# Side-chain changes in a nanobody against a DUF393 protein

The target was a DUF393 domain-containing protein from an Actinomycetota bacterium.

Target sequence: MTPSLQPLVVIYDGDCRFCRAFAQIARRVARPPGIRLLPFDDPRAARILEVVPEEVRHMSVHAADSRGLASATEAFRLILTRLRGGRLLLATGVHRVYPVVARNRSLIGRFVPDLPRPPVA

Starting nanobody, numbered sequentially rather than by an antibody scheme: EVQLVESGGGLVQAGGSLRLSCAASGSISTIYLMGWYRQAPGKQRVVVASISLEGRAKYSNSVKGRFTISRDNAKNTVYLQMNSLKPEDTAVYYCWLFDENADLYWGQGTQVTVSS

Predicted structure:
Amino acid sequence: MTPSLQPLVVIYDGDCRFCRAFAQIARRVARPPGIRLLPFDDPRAARILEVVPEEVRHMSVHAADSRGLASATEAFRLILTRLRGGRLLLATGVHRVYPVVARNRSLIGRFVPDLPRPPVA
Amino acid sequence: EVQLVESGGGLVQAGGSLRLSCAASGSISTIYLMGWYRQAPGKQRVVVASISLEGRAKYSNSVKGRFTISRDNAKNTVYLQMNSLKPEDTAVYYCWLFDENADLYWGQGTQVTVSS
């Protein structure tokens, strides 16, 4: 069984300009079988996120596959593994800056286009 | 289209053990996570434990060391071995699953009552 043959479920902050921009890019450059994107306020997302401690539930991106549910930096790492060019980016260690980016995403979002949410899978 | 059937609940003395089982049937996609919630009377539902398809388990702090979650992927069945039970563990226990389509399913619940 090849785990990377299953889609990655990604749960993100749909009210965040930066997060929506990242989600749109990830959808476009994802390698097959792709990424399914759910914003935090999707009823399915709200339910599965109950397994995440309440205090951090809506503070980071989350990702799920056959290995389980990951959050924050680990979720970001998983997302990169599914993108064209993502393994090259992982080799640089860039995913380790995720906590800083996440803490400042409102500020960073002021410098990105206000893109719509990607389609819900 | 997916049905979850729980079993194994009941009445037990404090310090005792129970084993819960939950089998999934129907039109089943790849199940990324299975697990258990519990809800005590008048309280909010809380996560007890979860386990991934590859066998990675997570536990709430209140049950860590006392409860063990496992799954049989061939049978699409999840188990919760509950040892050293306390009256505080009294609740309805619900199994759940989350699949590759981001769909979440719940069982009807099974009552666990721990008397002192």

All structures and binding effects described here were computed, and only experiments could confirm them.

## 1. W96F

In the starting design, W96 of the binder's CDR3 rested against target residues I48 and V51. Replacing it with phenylalanine lowered predicted affinity, and the mutant could not be placed reliably on the target. The smaller ring may have covered this hydrophobic patch less fully than the indole did. The starting design remained the current lead.

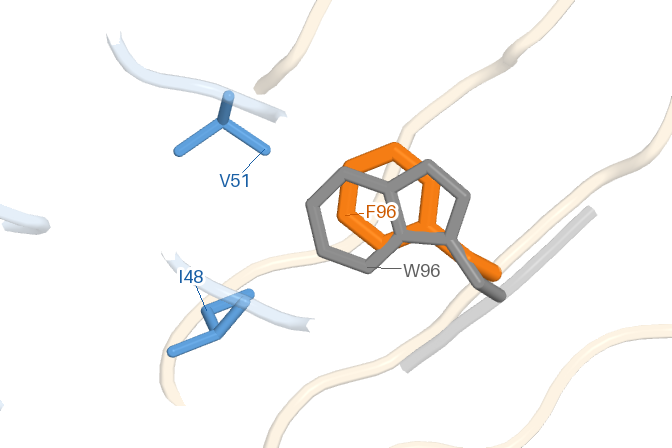
W96F beside target I48 and V51, with the old side chain in gray, the new one in orange and target residues in blue. These views use one predicted model apiece and draw its polar contacts as dashes; the description keeps to bonds found in a majority of the models.

## 2. Y32R+L33F+E54I+A102S

In CDR1, Y32 touched target Q6, A64, D65 and S66 and hydrogen-bonded to the P7 backbone, while L33 met target G68. E54 in CDR2 hydrogen-bonded to target S66 and lay against R67, and A102 in CDR3 touched target V9 and L38.

The combination was expected to hurt binding and was dropped. Its binding mode was uncertain. Losing the aromatic ring or bringing a hydroxyl up to hydrophobic residues could have been costly, but the changes could not be judged separately.

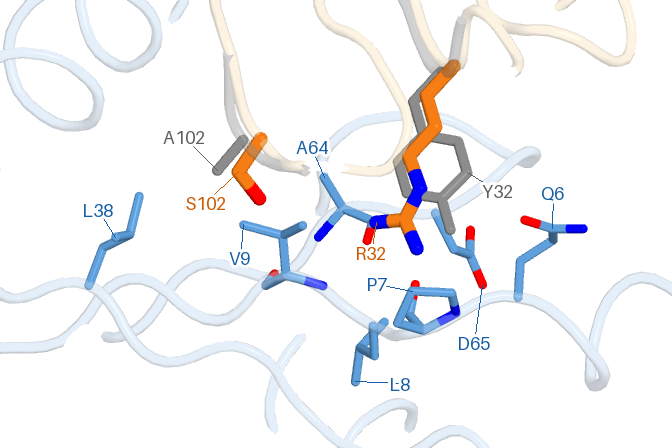
Y32R and A102S overlaid on the earlier pose, near target Q6, P7, V9, L38, A64 and D65.

## 3. S52F

The binder's S52, in CDR2, sat against target R67 and hydrogen-bonded to its backbone. With phenylalanine there, predicted affinity was much lower, and no dependable complex emerged. A small hydroxyl can approach a loop backbone closely, whereas a phenyl ring cannot make that bond and probably had too little room.

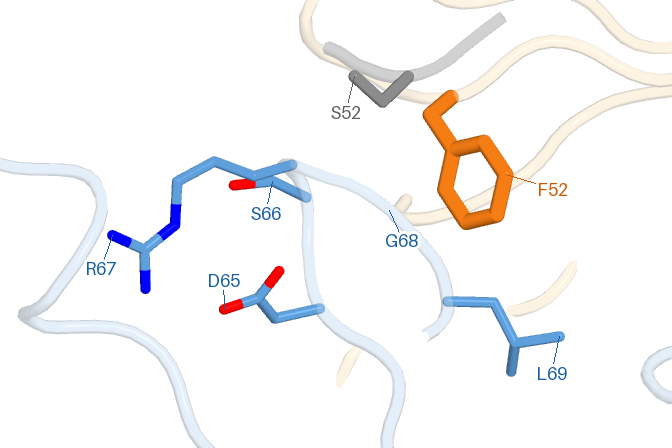
S52F beside the target loop from D65 to L69.

## 4. L33G

L33 of CDR1 lay against target G68. Removing its side chain was expected to hurt badly, and the mutant's position on the target was unresolved. Glycine may have left a cavity and loosened CDR1 right beside Y32. Serine 52 and leucine 33 were both retained.

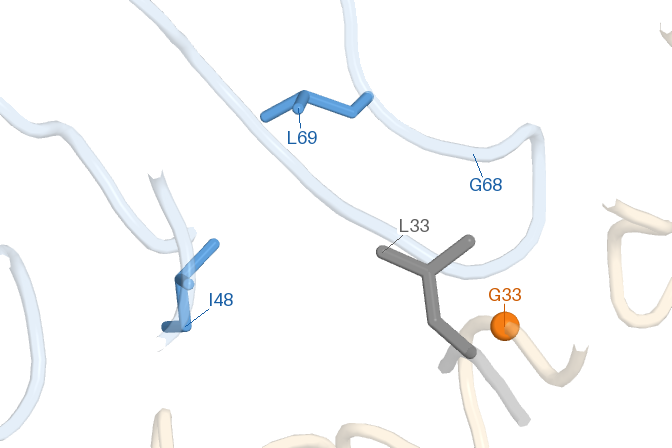
L33G with target I48, G68 and L69.

## 5. F98W

The CDR3 residue F98 bridged target V9, on a strand, and I48, on a helix. Predicted affinity fell sharply with tryptophan, which gave no trustworthy pose. The space between these hydrophobic residues apparently suited a phenyl ring better than the wider indole.

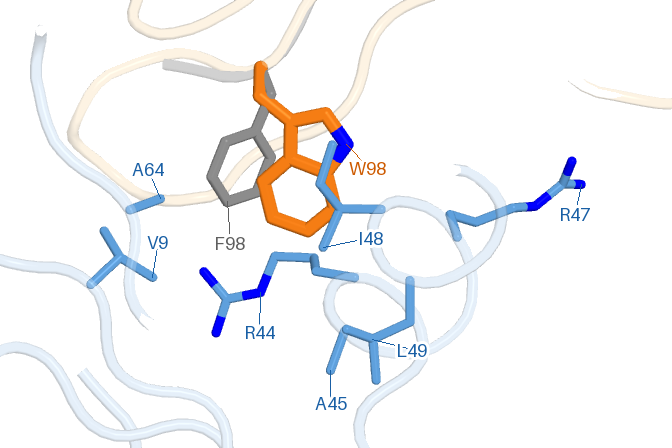
F98W overlaid on the earlier pose, among target V9, R44, R47, I48 and A64.

## 6. L53I

L53 in CDR2 touched target S66, and their backbones shared a hydrogen bond. The isoleucine mutant had far lower predicted affinity and no well-defined placement. The contacts did not readily explain this, since either residue can make a backbone bond. Branching closer to the main chain may have disturbed the shape of CDR2.

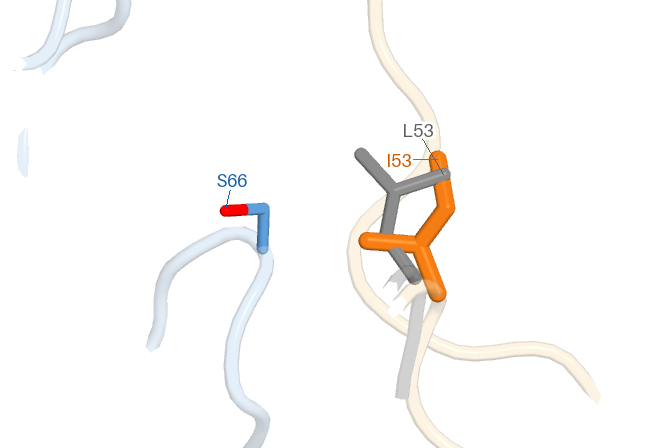
L53I next to target S66.

## 7. R56N

In CDR2, the binder's R56 lay against another arginine, target R67. Predicted affinity was higher with asparagine, and this mutant became the current lead. N56 formed a hydrogen bond to the R67 backbone. The gain plausibly came from exchanging a positive charge beside a positive residue for a short, neutral amide that could reach the main chain.

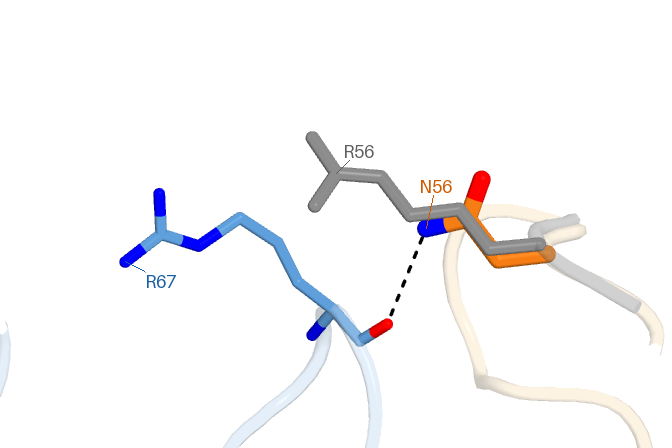
R56N next to target R67.

## 8. S29P+T30I+K58N+D103S

In CDR1, S29 had no lasting target contact and T30 only grazed target Q6. K58 in CDR2 hydrogen-bonded to the backbone of target L69, and D103 in CDR3 formed a salt bridge with target R44.

Together the changes were expected to help, and all four entered the current lead. I30 now rested against Q6, P29 and N58 made no persistent contact, and S103 just brushed R44. Elsewhere, the binder's L33 gained contact with target I48, while E100 and N101 lost some of their interactions with target R36. Proline may have stiffened CDR1, but no single change could be credited, and the contacts alone did not explain the gain.

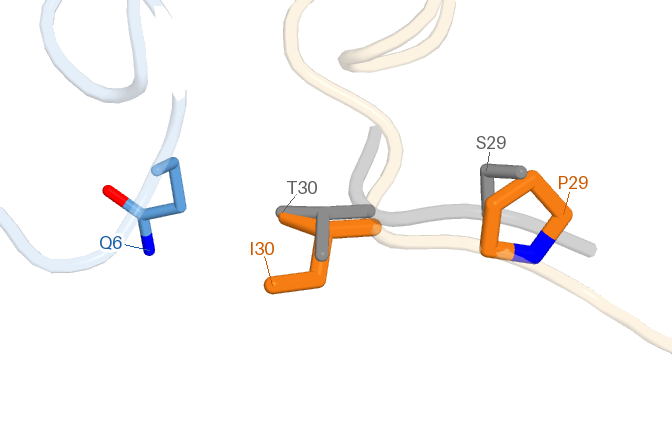
T30I and S29P near target Q6.

## 9. I30T

This change restored threonine in CDR1, where I30 touched target Q6. Predicted affinity was essentially unchanged, and the current lead kept I30. T30 made no steady contact, and the binder's L33 lost its contact with target G68. Isoleucine at position 30 was therefore unlikely to have driven the previous improvement.

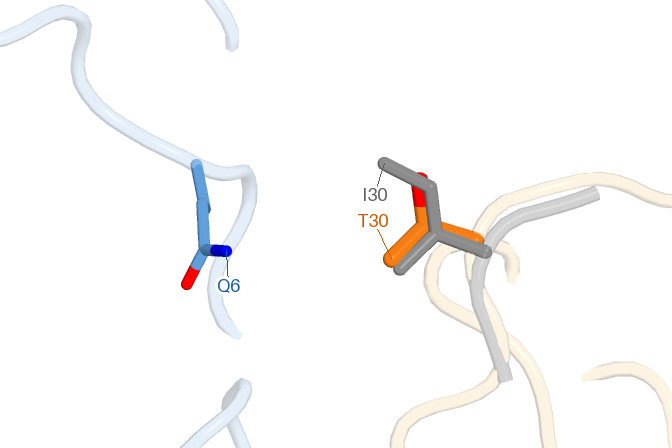
I30T near target Q6.

## 10. Y32Q+S50M+L53Q+S103M

In the current lead, Y32 contacted target Q6, V9 and A64 through S66, and bonded to the P7 backbone. The binder's S50 in CDR2 skimmed target V51, L53 paired with target S66, and S103 lightly touched target R44.

This set was expected to hurt greatly, and the model could not settle on a complex. Glutamines may have been poor substitutes for the ring and the leucine, or the methionines may have crowded the interface. Their separate effects were unknown.

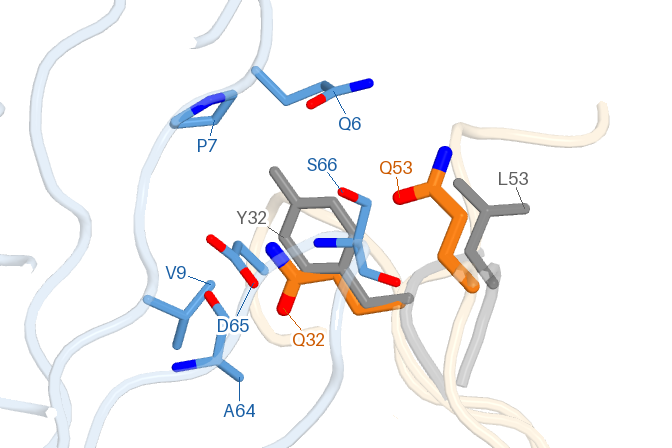
Y32Q and L53Q overlaid on the earlier pose, with target Q6, P7, V9 and A64 through S66.

## 11. S52Q

S52 of CDR2 still touched target R67 and bonded to its backbone. Glutamine made predicted affinity much lower and left the pose in doubt. Unlike phenylalanine, it can donate a hydrogen bond, so the two results together suggested that this site needed a short side chain and that polarity alone was not enough.

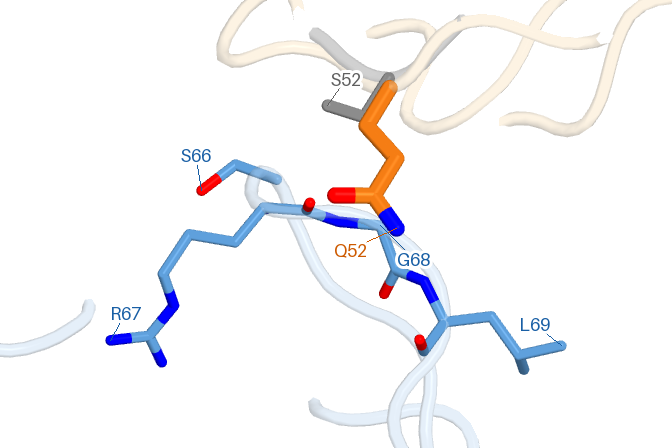
S52Q overlaid on the earlier pose, beside target S66 through L69.

## 12. S103L

S103 in CDR3 made only glancing contact with target R44. A large drop in predicted affinity followed the change to leucine, with no reliable binding geometry. So light a contact did not account for the loss. A bulky nonpolar group may have fitted poorly beside the arginine or altered the fold of CDR3.

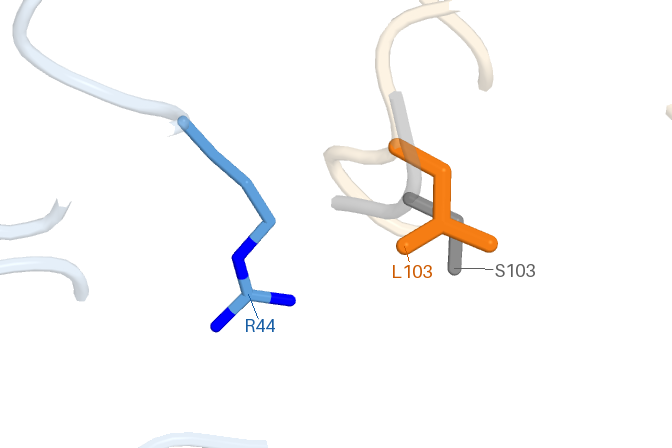
S103L next to target R44.

## 13. Y32S+L53S+E100V+A102F

Y32 spanned the target's Q6, P7, V9 and A64 through S66, and L53 lay against target S66. In CDR3, E100 touched target P7, while A102 met target V9 and L38 and bonded through its backbone to R44.

Predicted affinity was far lower, and the mutant's placement was unreliable. The serines removed contact surface, while phenylalanine added bulk where only a methyl group had been. Either could have contributed, as could the valine.

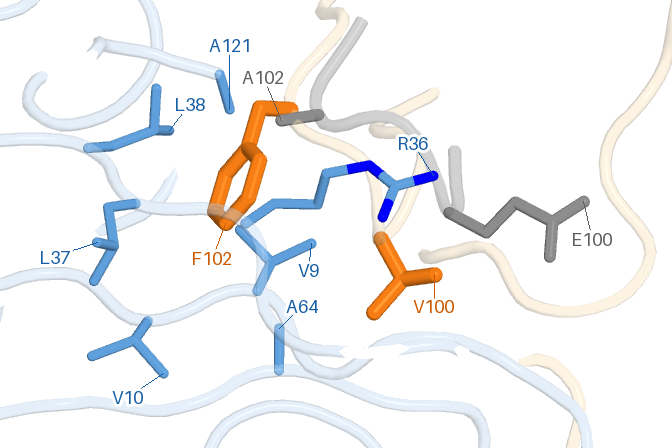
A102F and E100V overlaid on the earlier pose, near target V9, R36, L38 and A64.

## 14. N101A

The binder's N101, in CDR3, hydrogen-bonded to target R36. Alanine was expected neither to help nor to hurt appreciably, and the current lead stood. A101 brushed target R36, R44 and A121, and L33 lost its contact with target G68. The asparagine's bond seemed dispensable, perhaps because water could satisfy R36 about as well.

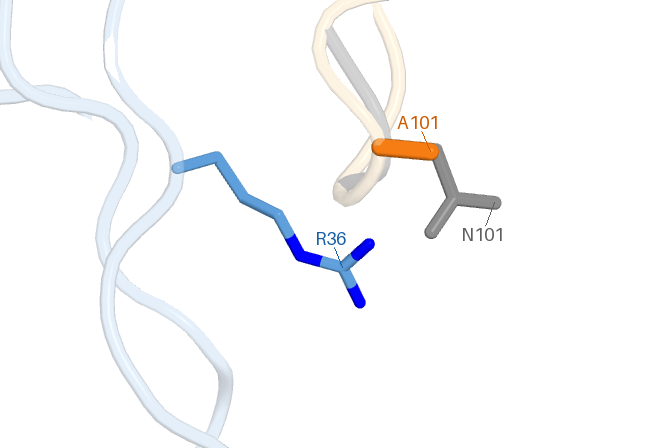
N101A next to target R36.

## 15. L104E

L104 in CDR3 lay against R44 and R47, two arginines on a target helix. With glutamate, predicted affinity was much higher, and the mutant became the current lead.

E104 kept contact with both arginines and added a salt bridge to R47. Its methylene groups could still lie along the target side chains while its carboxylate answered their charge, which probably explained the gain. The binder's framework R45 was also no longer close to the like-charged target R47, and N58 gained contact with target V51. Binder L33 and A102 lost their contacts with target G68 and L38, respectively.

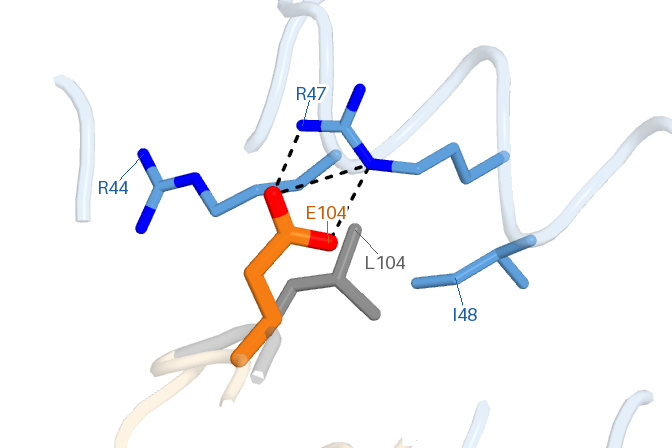
L104E with target R44, R47 and I48.

## 16. Y32L+E54W+W96Q+E100V

Y32 retained its broad footprint from target Q6, P7 and V9 across to A64 through S66. E54 bonded to target S66 and touched R67, W96 covered target I48, and E100 met target P7 and bonded through its backbone to R36.

The combination was expected to hurt severely, and no credible pose was found. It removed aromatic rings from established contacts and acidic groups from the neighborhood of target arginines. The loss was consistent with the earlier W96F result but could not be assigned to one change.

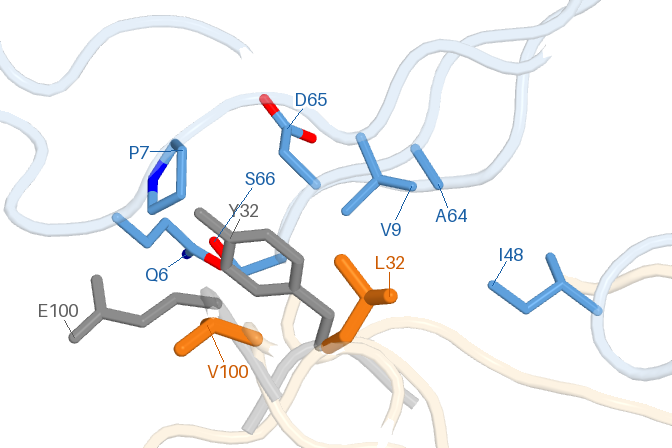
Y32L and E100V near target Q6, P7, V9 and A64 through S66.

## 17. Y32N

Here the binder's Y32 was changed alone, in the same setting of target Q6, V9, A64, D65 and S66, with its bond to the P7 backbone. Predicted affinity was lower, so tyrosine stayed.

N32 hydrogen-bonded to target Q6 and the S66 backbone and touched D65, but it did not reach P7, V9 or A64. Binder L33 lost contact with target I48, while A102 regained target L38. The new polar bonds apparently could not repay the loss of a ring that covered nonpolar surface and carried a hydroxyl to the target backbone.

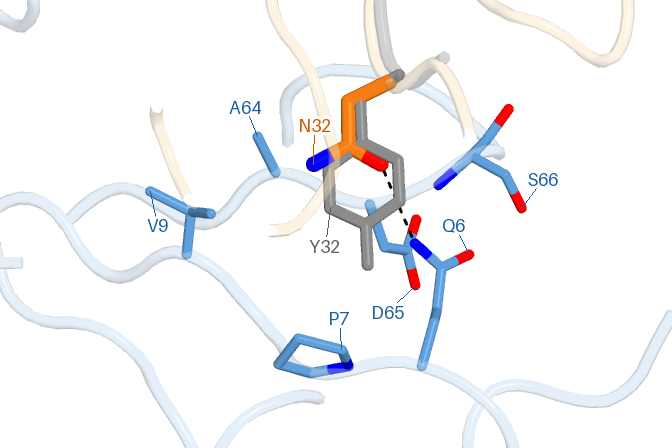
Y32N among target Q6, P7, V9 and A64 through S66.

## 18. L33I

In the current lead, L33 of CDR1 rested against target I48. Isoleucine brought a steep fall in predicted affinity and an indeterminate pose. Taken with the glycine result, this suggested that the site depended on leucine's shape as well as its bulk, since isoleucine is equally large but branches nearer the backbone.

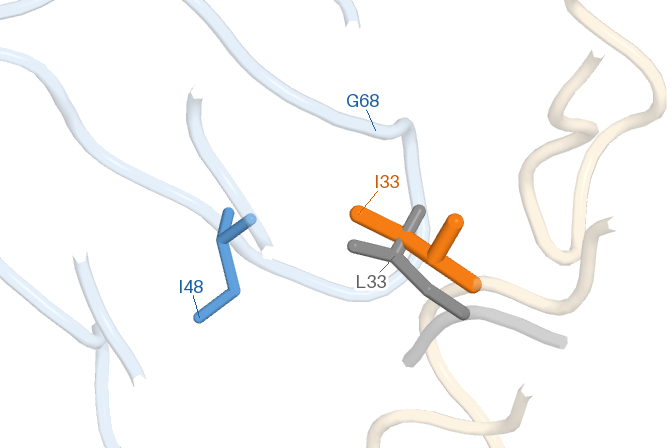
L33I with target I48 and G68.

## The resulting design

The best design was mutant 15, which carried S29P+T30I+R56N+K58N+D103S+L104E. Its predicted affinity was far higher than that of the starting nanobody, and its interface was modelled with confidence.

Final sequence: EVQLVESGGGLVQAGGSLRLSCAASGSIPIIYLMGWYRQAPGKQRVVVASISLEGNANYSNSVKGRFTISRDNAKNTVYLQMNSLKPEDTAVYYCWLFDENASEYWGQGTQVTVSS

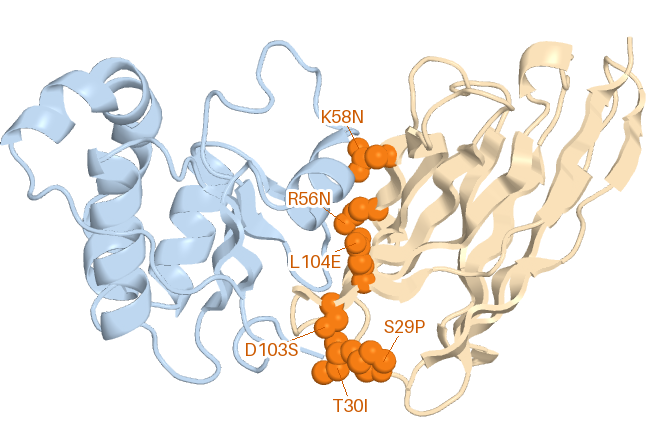
The final complex, with the target in pale blue, the binder in pale orange and side chains differing from the start as orange spheres.

## What this target wants from a binder

The predictions favored a closely fitted hydrophobic center over target V9 and I48, built from binder L33, W96 and F98. Beside it, they favored tyrosine at 32, whose ring and hydroxyl reached both the target's P7 region and A64 through S66. Framework residues Y37, V47 and W106 extended the interface over target R47, E50 and V51, though they were never varied.

Along the target's S66–R67 loop, the preferred binder made hydrogen bonds to the backbone, using a small serine at 52, the main chain of L53 and E54, and a neutral asparagine in place of arginine at 56. Against target R44 and R47, glutamate at 104 gave the largest predicted gain of any single change. Positions 30 and 101 appeared more forgiving.

The predictions argued against larger side chains at 52, leucine at 103, and a positive charge facing target R67. They also disfavored seemingly conservative changes at 33, 53, 96 and 98, where exact shape appeared to matter more than chemical class.